User: I have a 77-residue minibinder designed against acyl carrier protein from an unclassified Brevundimonas. How does it sit on its target?

Target: MSENPAERSLSLVTKVIASEFGVDASQITPATVAGDILGWDSFSHGSVILELENEIGTILPLERTLELQTVGELAQLIEEFLN

Starting design: MTEEELDRRIERILRILDALYAEEERRAGVAVSPEERERRRRRHAADLRRNGGSLAAVKAGFKAEEADLRRERRRRR

In silico complex, binder last:
Amino acid sequence: MSENPAERSLSLVTKVIASEFGVDASQITPATVAGDILGWDSFSHGSVILELENEIGTILPLERTLELQTVGELAQLIEEFLN
Amino acid sequence: MTEEELDRRIERILRILDALYAEEERRAGVAVSPEERERRRRRHAADLRRNGGSLAAVKAGFKAEEADLRRERRRRR
């Protein structure tokens, strides 16, 4: 079953966050913010972005990601770098 | 891992650290000199080469530099 680009980006972002912070992917929604996830701080945000770059194979604009509030917003940004 | 692969990994991590530092400097209302930024970057580059390109391994150094930025803010007040 194929996912559309929005579903693919959200799924990828959710997977990376769940893995980075050791949380169940079901706890993560588009409305989730960094404050909802134990251990997500400025340094670990860099870790999330590095892993996302690894998964998609391209450099991401880290400064834009720092302005975002929610997982959904991050997924929308990542969608720009998918096909 | 080849030396070229390690170099690319280190540069990607350094770009991430640069952006994180810029955000912390903005929040603290301070600017470090270009010379201090380069010394800081070189320290992290050396650490990353020794640790095989591990972002986690430079966390303590990053946090120490972050604390220095907050002390600079207090001095300016």
């Amino acid at each position: 079953m194929s996912e559309n680009p929005a579903e693919r980006s959200l799924s990828l972002v959710t997977k990376v966050i769940a893995s980075e912070f050791g949380v169940d992917a079901s706890q993560i929604t588009p409305a989730t913010v960094a404050g909802d996830i134990l251990g997500w701080d400025s340094f670990s945000h860099g870790s999330v972005i590095l892993e996302l770059e690894n998964e998609i194979g391209t450099i991401l604009p880290l400064e834009r990601t720092l302005e975002l509030q929610t997982v959904g917003e991050l997924a929308q940004l990542i969608e720009e770098f998918l096909n | 891992m080849t030396e070229e692969e390690l170099d690319r990994r280190i540069e990607r991590i350094l770009r991430i650290l640069d952006a994180l530092y810029a955000e912390e400097e903005r929040r603290a209302g301070v600017a470090v000199s270009p010379e201090e930024r380069e010394r800081r970057r070189r320290r992290h580059a050396a650490d990353l080469r020794r640790n095989g390109g591990s972002l986690a391994a430079v966390k303590a150094g990053f946090k120490a530099e972050e604390a220095d930025l907050r002390r600079e803010r207090r001095r300016r007040r």

Model: It uses helices 1 and 3. On binder helix 1, I13, I16, A19 and L20 cover target S42, G46, L50 and L62, while binder R12 forms a salt bridge with target E53. On binder helix 3, L55, V58, K59 and F62 gather around target F43, and binder K63 pairs with target D41. All structures and effects described here are computed predictions, not measurements. Each mutant is made from, and compared with, the best design so far, called the template.

User: Does L17A/A19E/L55Q undermine what the starting design does well?

Model: Yes, predicted binding is far worse, and the binder cannot be placed reliably. In the template, L55 lies against target F43, S47 and L50, and binder A19 meets target L62. Polar side chains probably suit these greasy surfaces poorly, though no single replacement can be blamed.

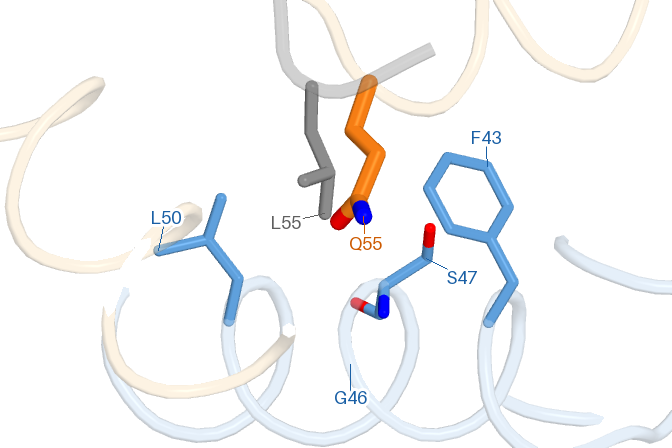
L55Q beside target F43, S47 and L50, with the old side chain gray, the new one orange and target residues blue. Only one of the repeated predictions is pictured each time, with dashes for its possible hydrogen bonds; the discussion ignores those that don't recur across predictions.

User: R15L/L20F/E66F would impair recognition of the target. True?

Model: True, predicted recognition suffers greatly. Binder L15 reaches target L62, and the ring at binder position 20 adds target H45, G46 and L66 to the leucine's contact with S42. Binder F66 finds no stable partner, and binder R12 trades one hydrogen bond for another. These contacts do not explain so large a loss.

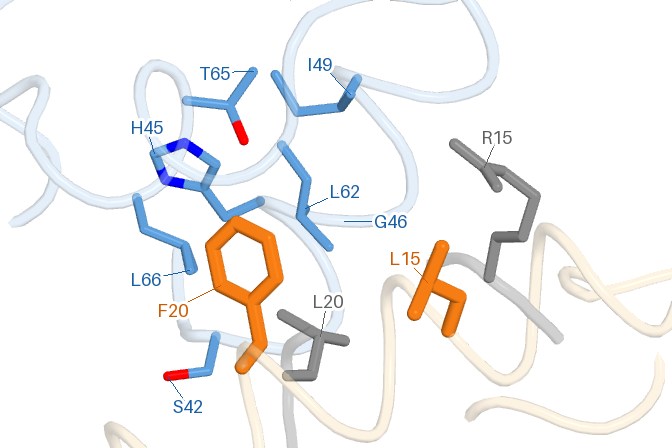
L20F and R15L with target S42, H45, G46, L62 and L66.

User: Is A19V a gain or a loss for binding?

Model: A predicted gain. Alanine at this helix 1 position touches only target L62, whereas valine also reaches target E63, so its two extra methyl groups may fill a small gap. Binder E24 gains a hydrogen bond to target S42, and binder R12 moves one from target N54 to the L60 backbone. This mutant becomes the template.

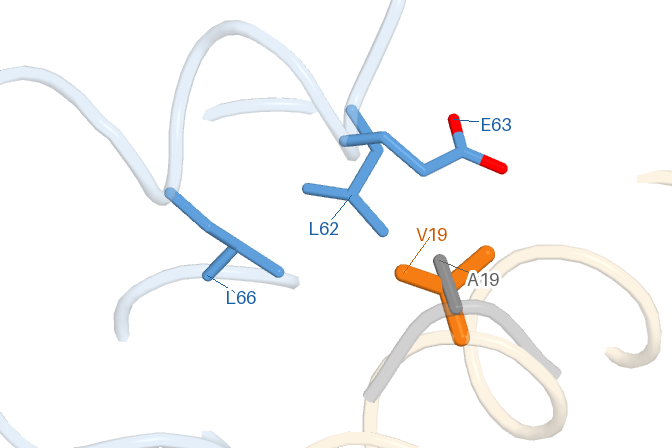
A19V with target L62, E63 and L66.

User: What happens to affinity with V58S/K59L/F62L?

Model: Predicted affinity falls sharply. All three original side chains rest on target F43, but of the new ones only L59 does. Binder L55 loses that ring too, while helix 1 residues pick it up. Helix 3's enclosure of target F43 seems hard to replace.

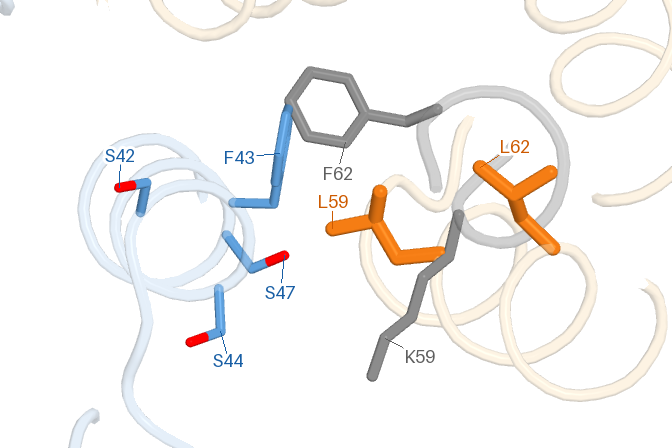
K59L and F62L with target S42, F43, S44 and S47.

User: Does E24N undermine the template?

Model: No, it keeps pace in the prediction. Binder E24 forms a hydrogen bond with target S42, which the shorter asparagine only grazes. That bond appears to contribute little, and the template keeps E24.

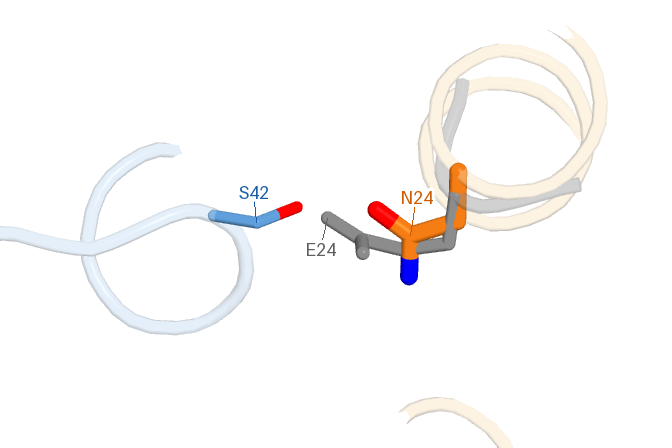
E24N with target S42.

User: I16F would impair recognition. True?

Model: True, modelled recognition is much poorer. Binder I16 spans target L50 and L62, while phenylalanine meets target G46 and L62. Binder I13 also loses target L50, and binder V58 loses target F43. The ring may be too bulky for this central spot, disturbing the packing of both helices.

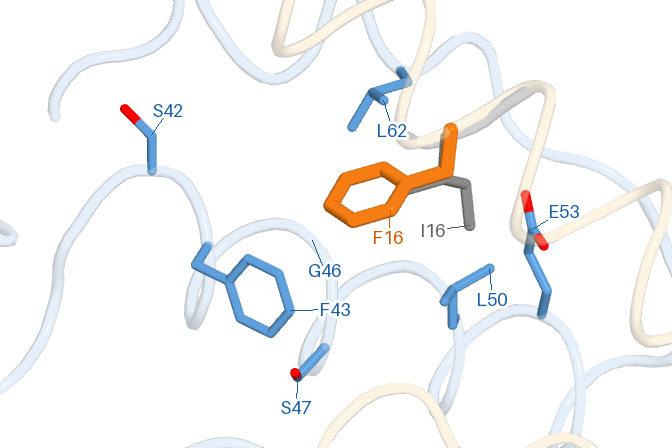
I16F with target F43, G46, L50 and L62.

User: Is F62H a gain or a loss?

Model: A large predicted loss. Binder F62 lies against target F43, but the smaller, more polar histidine holds no lasting contact. The binder shifts, its I16 leaves target L50, and its K63 no longer pairs with target D41. This suggests that the phenyl ring helps anchor the whole arrangement.

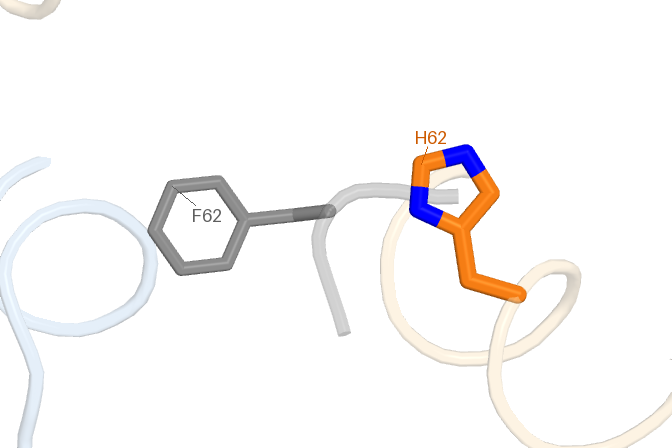
F62H, with the old binder laid onto the new pose and no target residue near enough to draw.

User: What does R9Q/K59R/G61S do to affinity?

Model: Predicted affinity rises. Binder R59 keeps the lysine's packing against target F43 and adds a salt bridge to target D41. Binder Q9 brushes target L50, where R9 has no regular contact, and binder position 61 stays off the interface. The bridge may help, but its effect is not isolated. All three replacements enter the template.

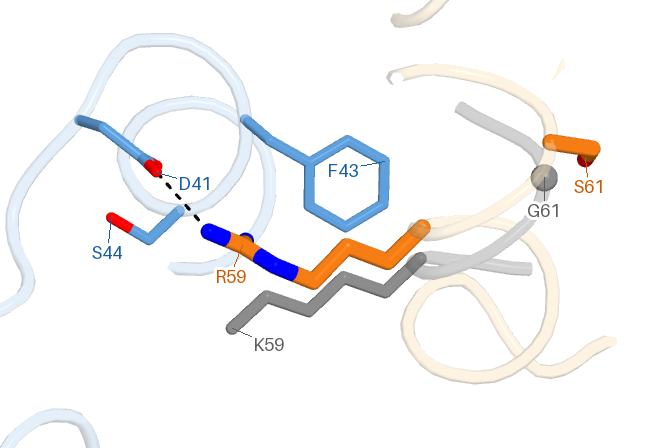
K59R and G61S with target D41, F43 and S44.

User: Does I16K/L55V/V58M undermine the new template?

Model: Yes, expected binding is far weaker, and no dependable bound arrangement emerges. The original residues together cover target F43, G46, S47, L50 and L62. Burying a lysine's charge there is probably costly, and resizing two helix 3 side chains may add to the damage.

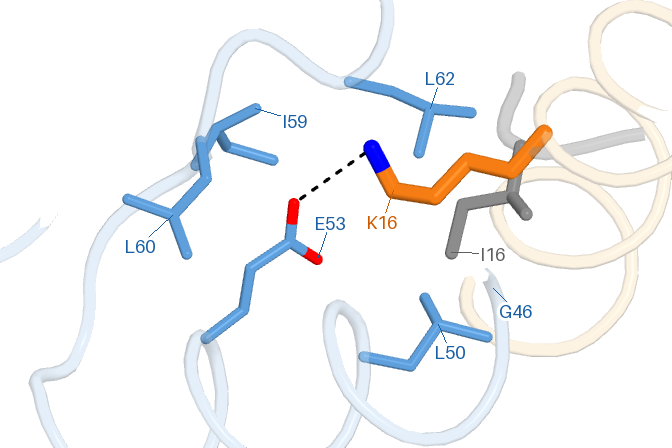
I16K with target G46, L50, E53 and L62.

User: A56E would impair recognition. True?

Model: Not true; predicted recognition stays steady. Alanine and glutamate both merely skim target F43, so this edge of helix 3 seems to have room for a charge. Binder R59 loses its bridge to target D41 at no evident cost, which argues against that bridge being essential. The template keeps A56.

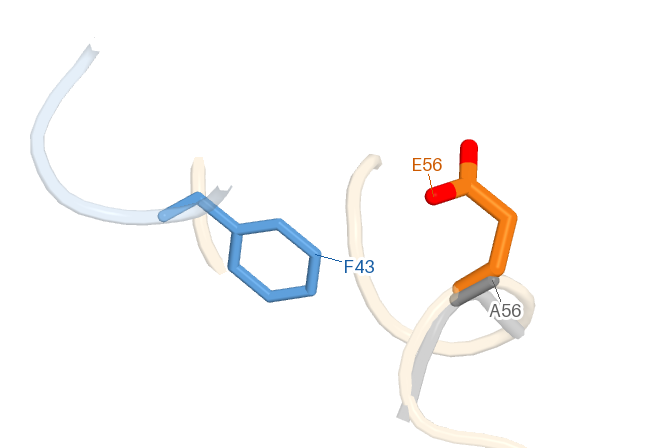
A56E with target F43.

User: Would you call K63Y a gain or a loss?

Model: Seemingly neither; the prediction is a wash. Tyrosine exchanges the lysine's salt bridge with target D41 for a hydrogen bond and adds packing against target F43, while binder R59 loses its own bridge. The changes may offset each other, and K63 stays in the template.

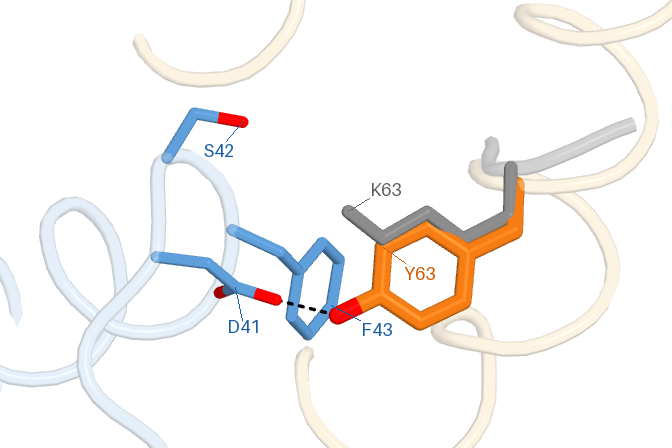
K63Y with target D41, S42 and F43.

User: What happens to affinity when L20F/L55P/R59L is introduced?

Model: Computed affinity drops steeply, leaving the binder's placement uncertain. In the template, L20 meets target S42 and L62, while binder L55 and R59 both touch target F43. Proline could distort helix 3 while removing a broad contact, but the other replacements may share the blame.

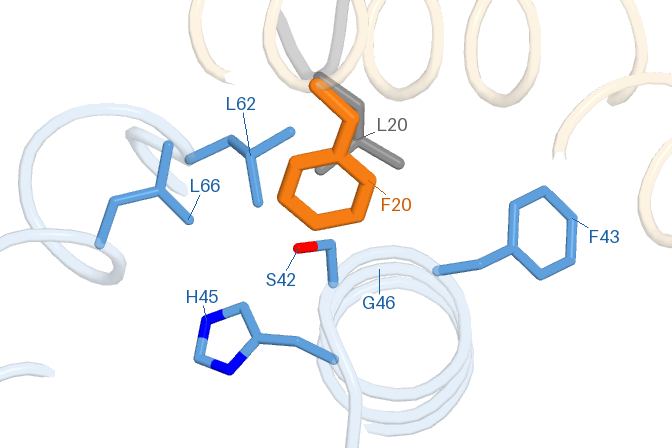
L20F with target S42, F43, L62 and L66.

User: Does V19H undermine what the template does well?

Model: Yes, predicted binding weakens. Histidine still touches target L62, but replaces valine's packing against target E63 with a hydrogen bond. With valine ahead of both alanine and histidine, a compact, branched, nonpolar side chain seems to fit best here.

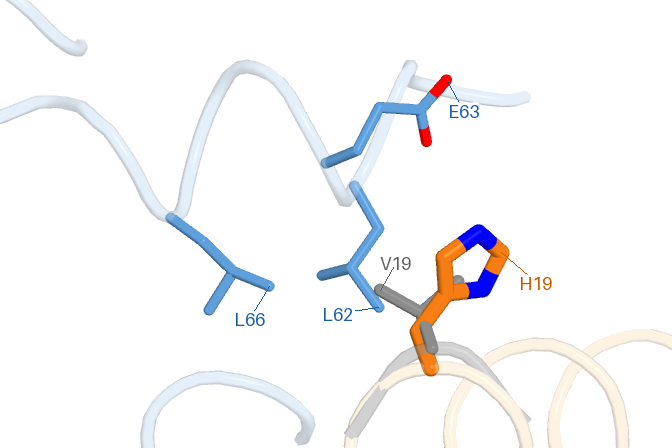
V19H with target L62, E63 and L66.

User: R12Y/L20V/E66L would impair recognition. True?

Model: True, recognition is predicted to decline. Binder Y12 forms a hydrogen bond with target E53, but lacks arginine's salt bridge and its bonds to target N54 and the L50 backbone. The shorter binder V20 loses target L62, binder L66 gives up a faint touch on target S42, and binder K63 loses its bridge. Weaker charge pairing and packing could both contribute.

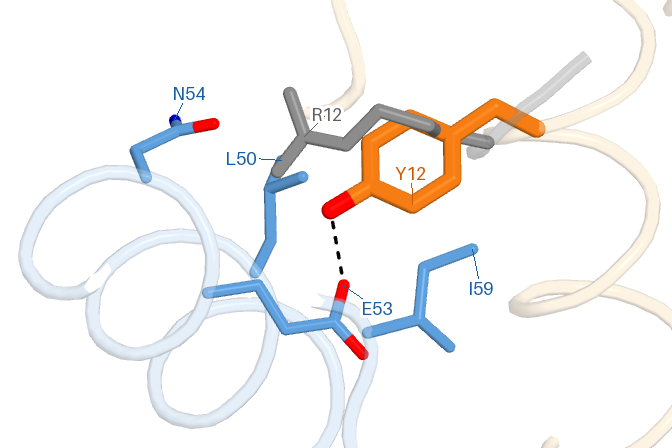
R12Y with target L50, E53, N54 and I59.

User: Is L17F/E23D/R59M a gain or a loss?

Model: A heavy loss, as modelled. Binder F17 engages target F43 more fully than leucine, but binder V58 loses it. Binder D23 retains the contact with target L66. Binder M59 rests on target F43 and S44 without a salt bridge, and binder E66 now sits close to target D41. Repulsion between those acids and crowding around the target's ring are both plausible causes.

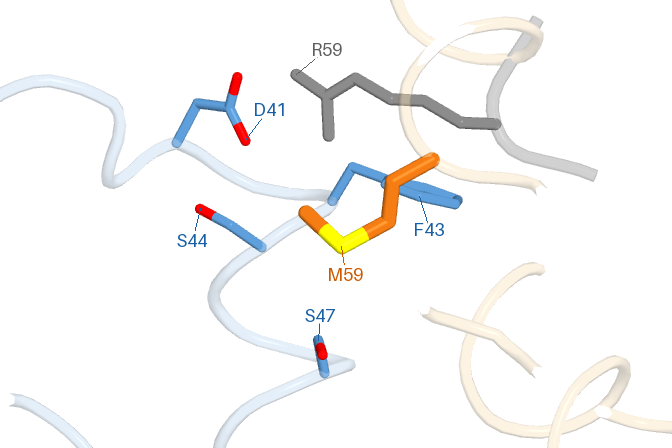
R59M with target D41, F43, S44 and S47.

User: How does affinity respond to E36R/S54E/L55F?

Model: It is predicted to rise. Binder F55 keeps the leucine's contacts with target F43, S47 and L50 and adds G46. Glycine has no side chain, so it may leave a hollow that suits a flat ring. Binder R12 also regains its bond to the target L60 backbone. Binder positions 36 and 54 make no lasting contact before or after, so F55 is the likeliest contributor, though untested alone. All three join the template.

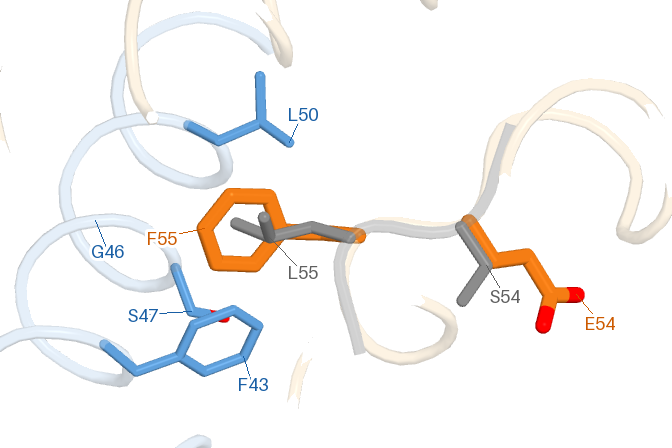
L55F and S54E with target F43, G46, S47 and L50.

User: Does E24R/F55K/R59H undermine that template?

Model: Yes, severely, according to the prediction. Binder K55 forms hydrogen bonds with target S47 and the F43 backbone, but gives up the ring's contact with target L50. Binder R24 loses the glutamate's bond to target S42, while binder H59 stays on target F43. The new polar bonds may not repay putting a charge on a largely nonpolar patch.

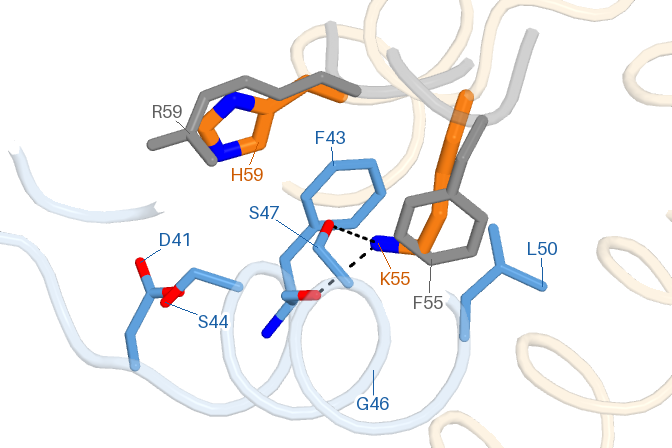
F55K and R59H with target D41, F43, S47 and L50.

User: A56V/F62T/E66Q would impair recognition. True?

Model: True, and the predicted loss is large. Binder T62 still touches target F43, binder V56 loses only a glancing contact, and binder Q66 gains a hydrogen bond to target S42 and packing against F43. The contacts alone do not account for this, though it fits the other losses seen when binder F62 is replaced.

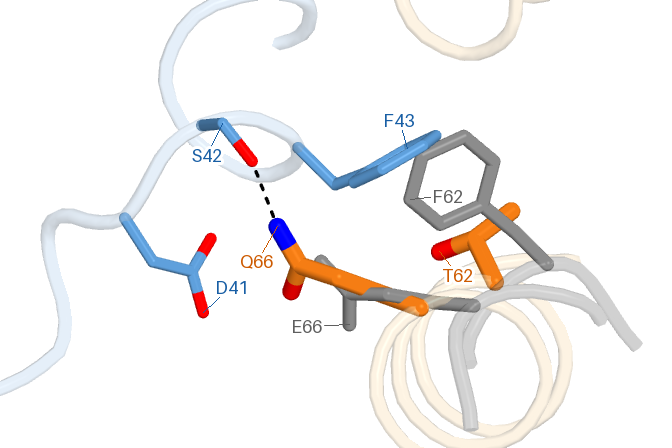
F62T and E66Q with target D41, S42 and F43.

User: Is V32I/F55L/S61I a gain or a loss?

Model: A large computed loss. The binder shifts, and its L55 holds only target L50, losing F43, G46 and S47. Binder positions 32 and 61 remain off the interface. Since leucine at 55 reaches target F43 in earlier templates, the other replacements may contribute indirectly.

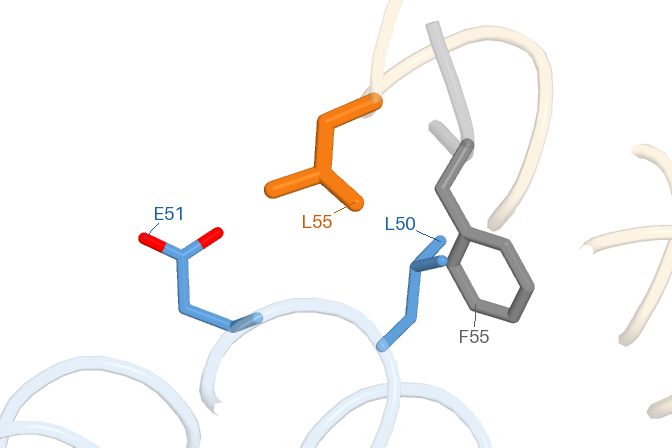
F55L with target L50 and E51, the old binder laid onto the new pose.

User: Which design is best overall?

Model: The one carrying R9Q/A19V/E36R/S54E/L55F/K59R/G61S. It is predicted to bind far better than the starting design, with a confidently modelled interface.

Final design: MTEEELDRQIERILRILDVLYAEEERRAGVAVSPERRERRRRRHAADLRRNGGEFAAVRASFKAEEADLRRERRRRR

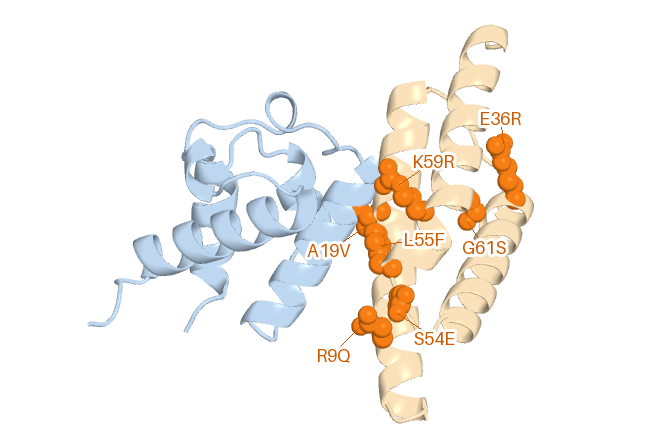
The final complex, with the target pale blue, the binder pale orange and side chains that differ from the start as orange spheres.

User: What does this target want from a binder?

Model: The predictions favor close-fitting nonpolar cover over target F43, G46, L50 and L62. On binder helix 3, that means phenylalanines at 55 and 62, with V58 and R59 completing the enclosure of target F43. On binder helix 1, it means aliphatic side chains: I13, I16, a compact V19 and L20. At the edges, the favored design pairs binder R12 with target E53 and binder K63 with target D41, although K63Y is tolerated, as are E24N and A56E.

The predictions disfavor phenylalanine at binder position 16 and histidine at 19 or 62. Mutants that put a charge at 16, a polar residue or proline at 55, or phenylalanine at 20 also fare badly, though always alongside other replacements. Extra contacts alone do not promise better predicted binding, especially when the central packing is disturbed.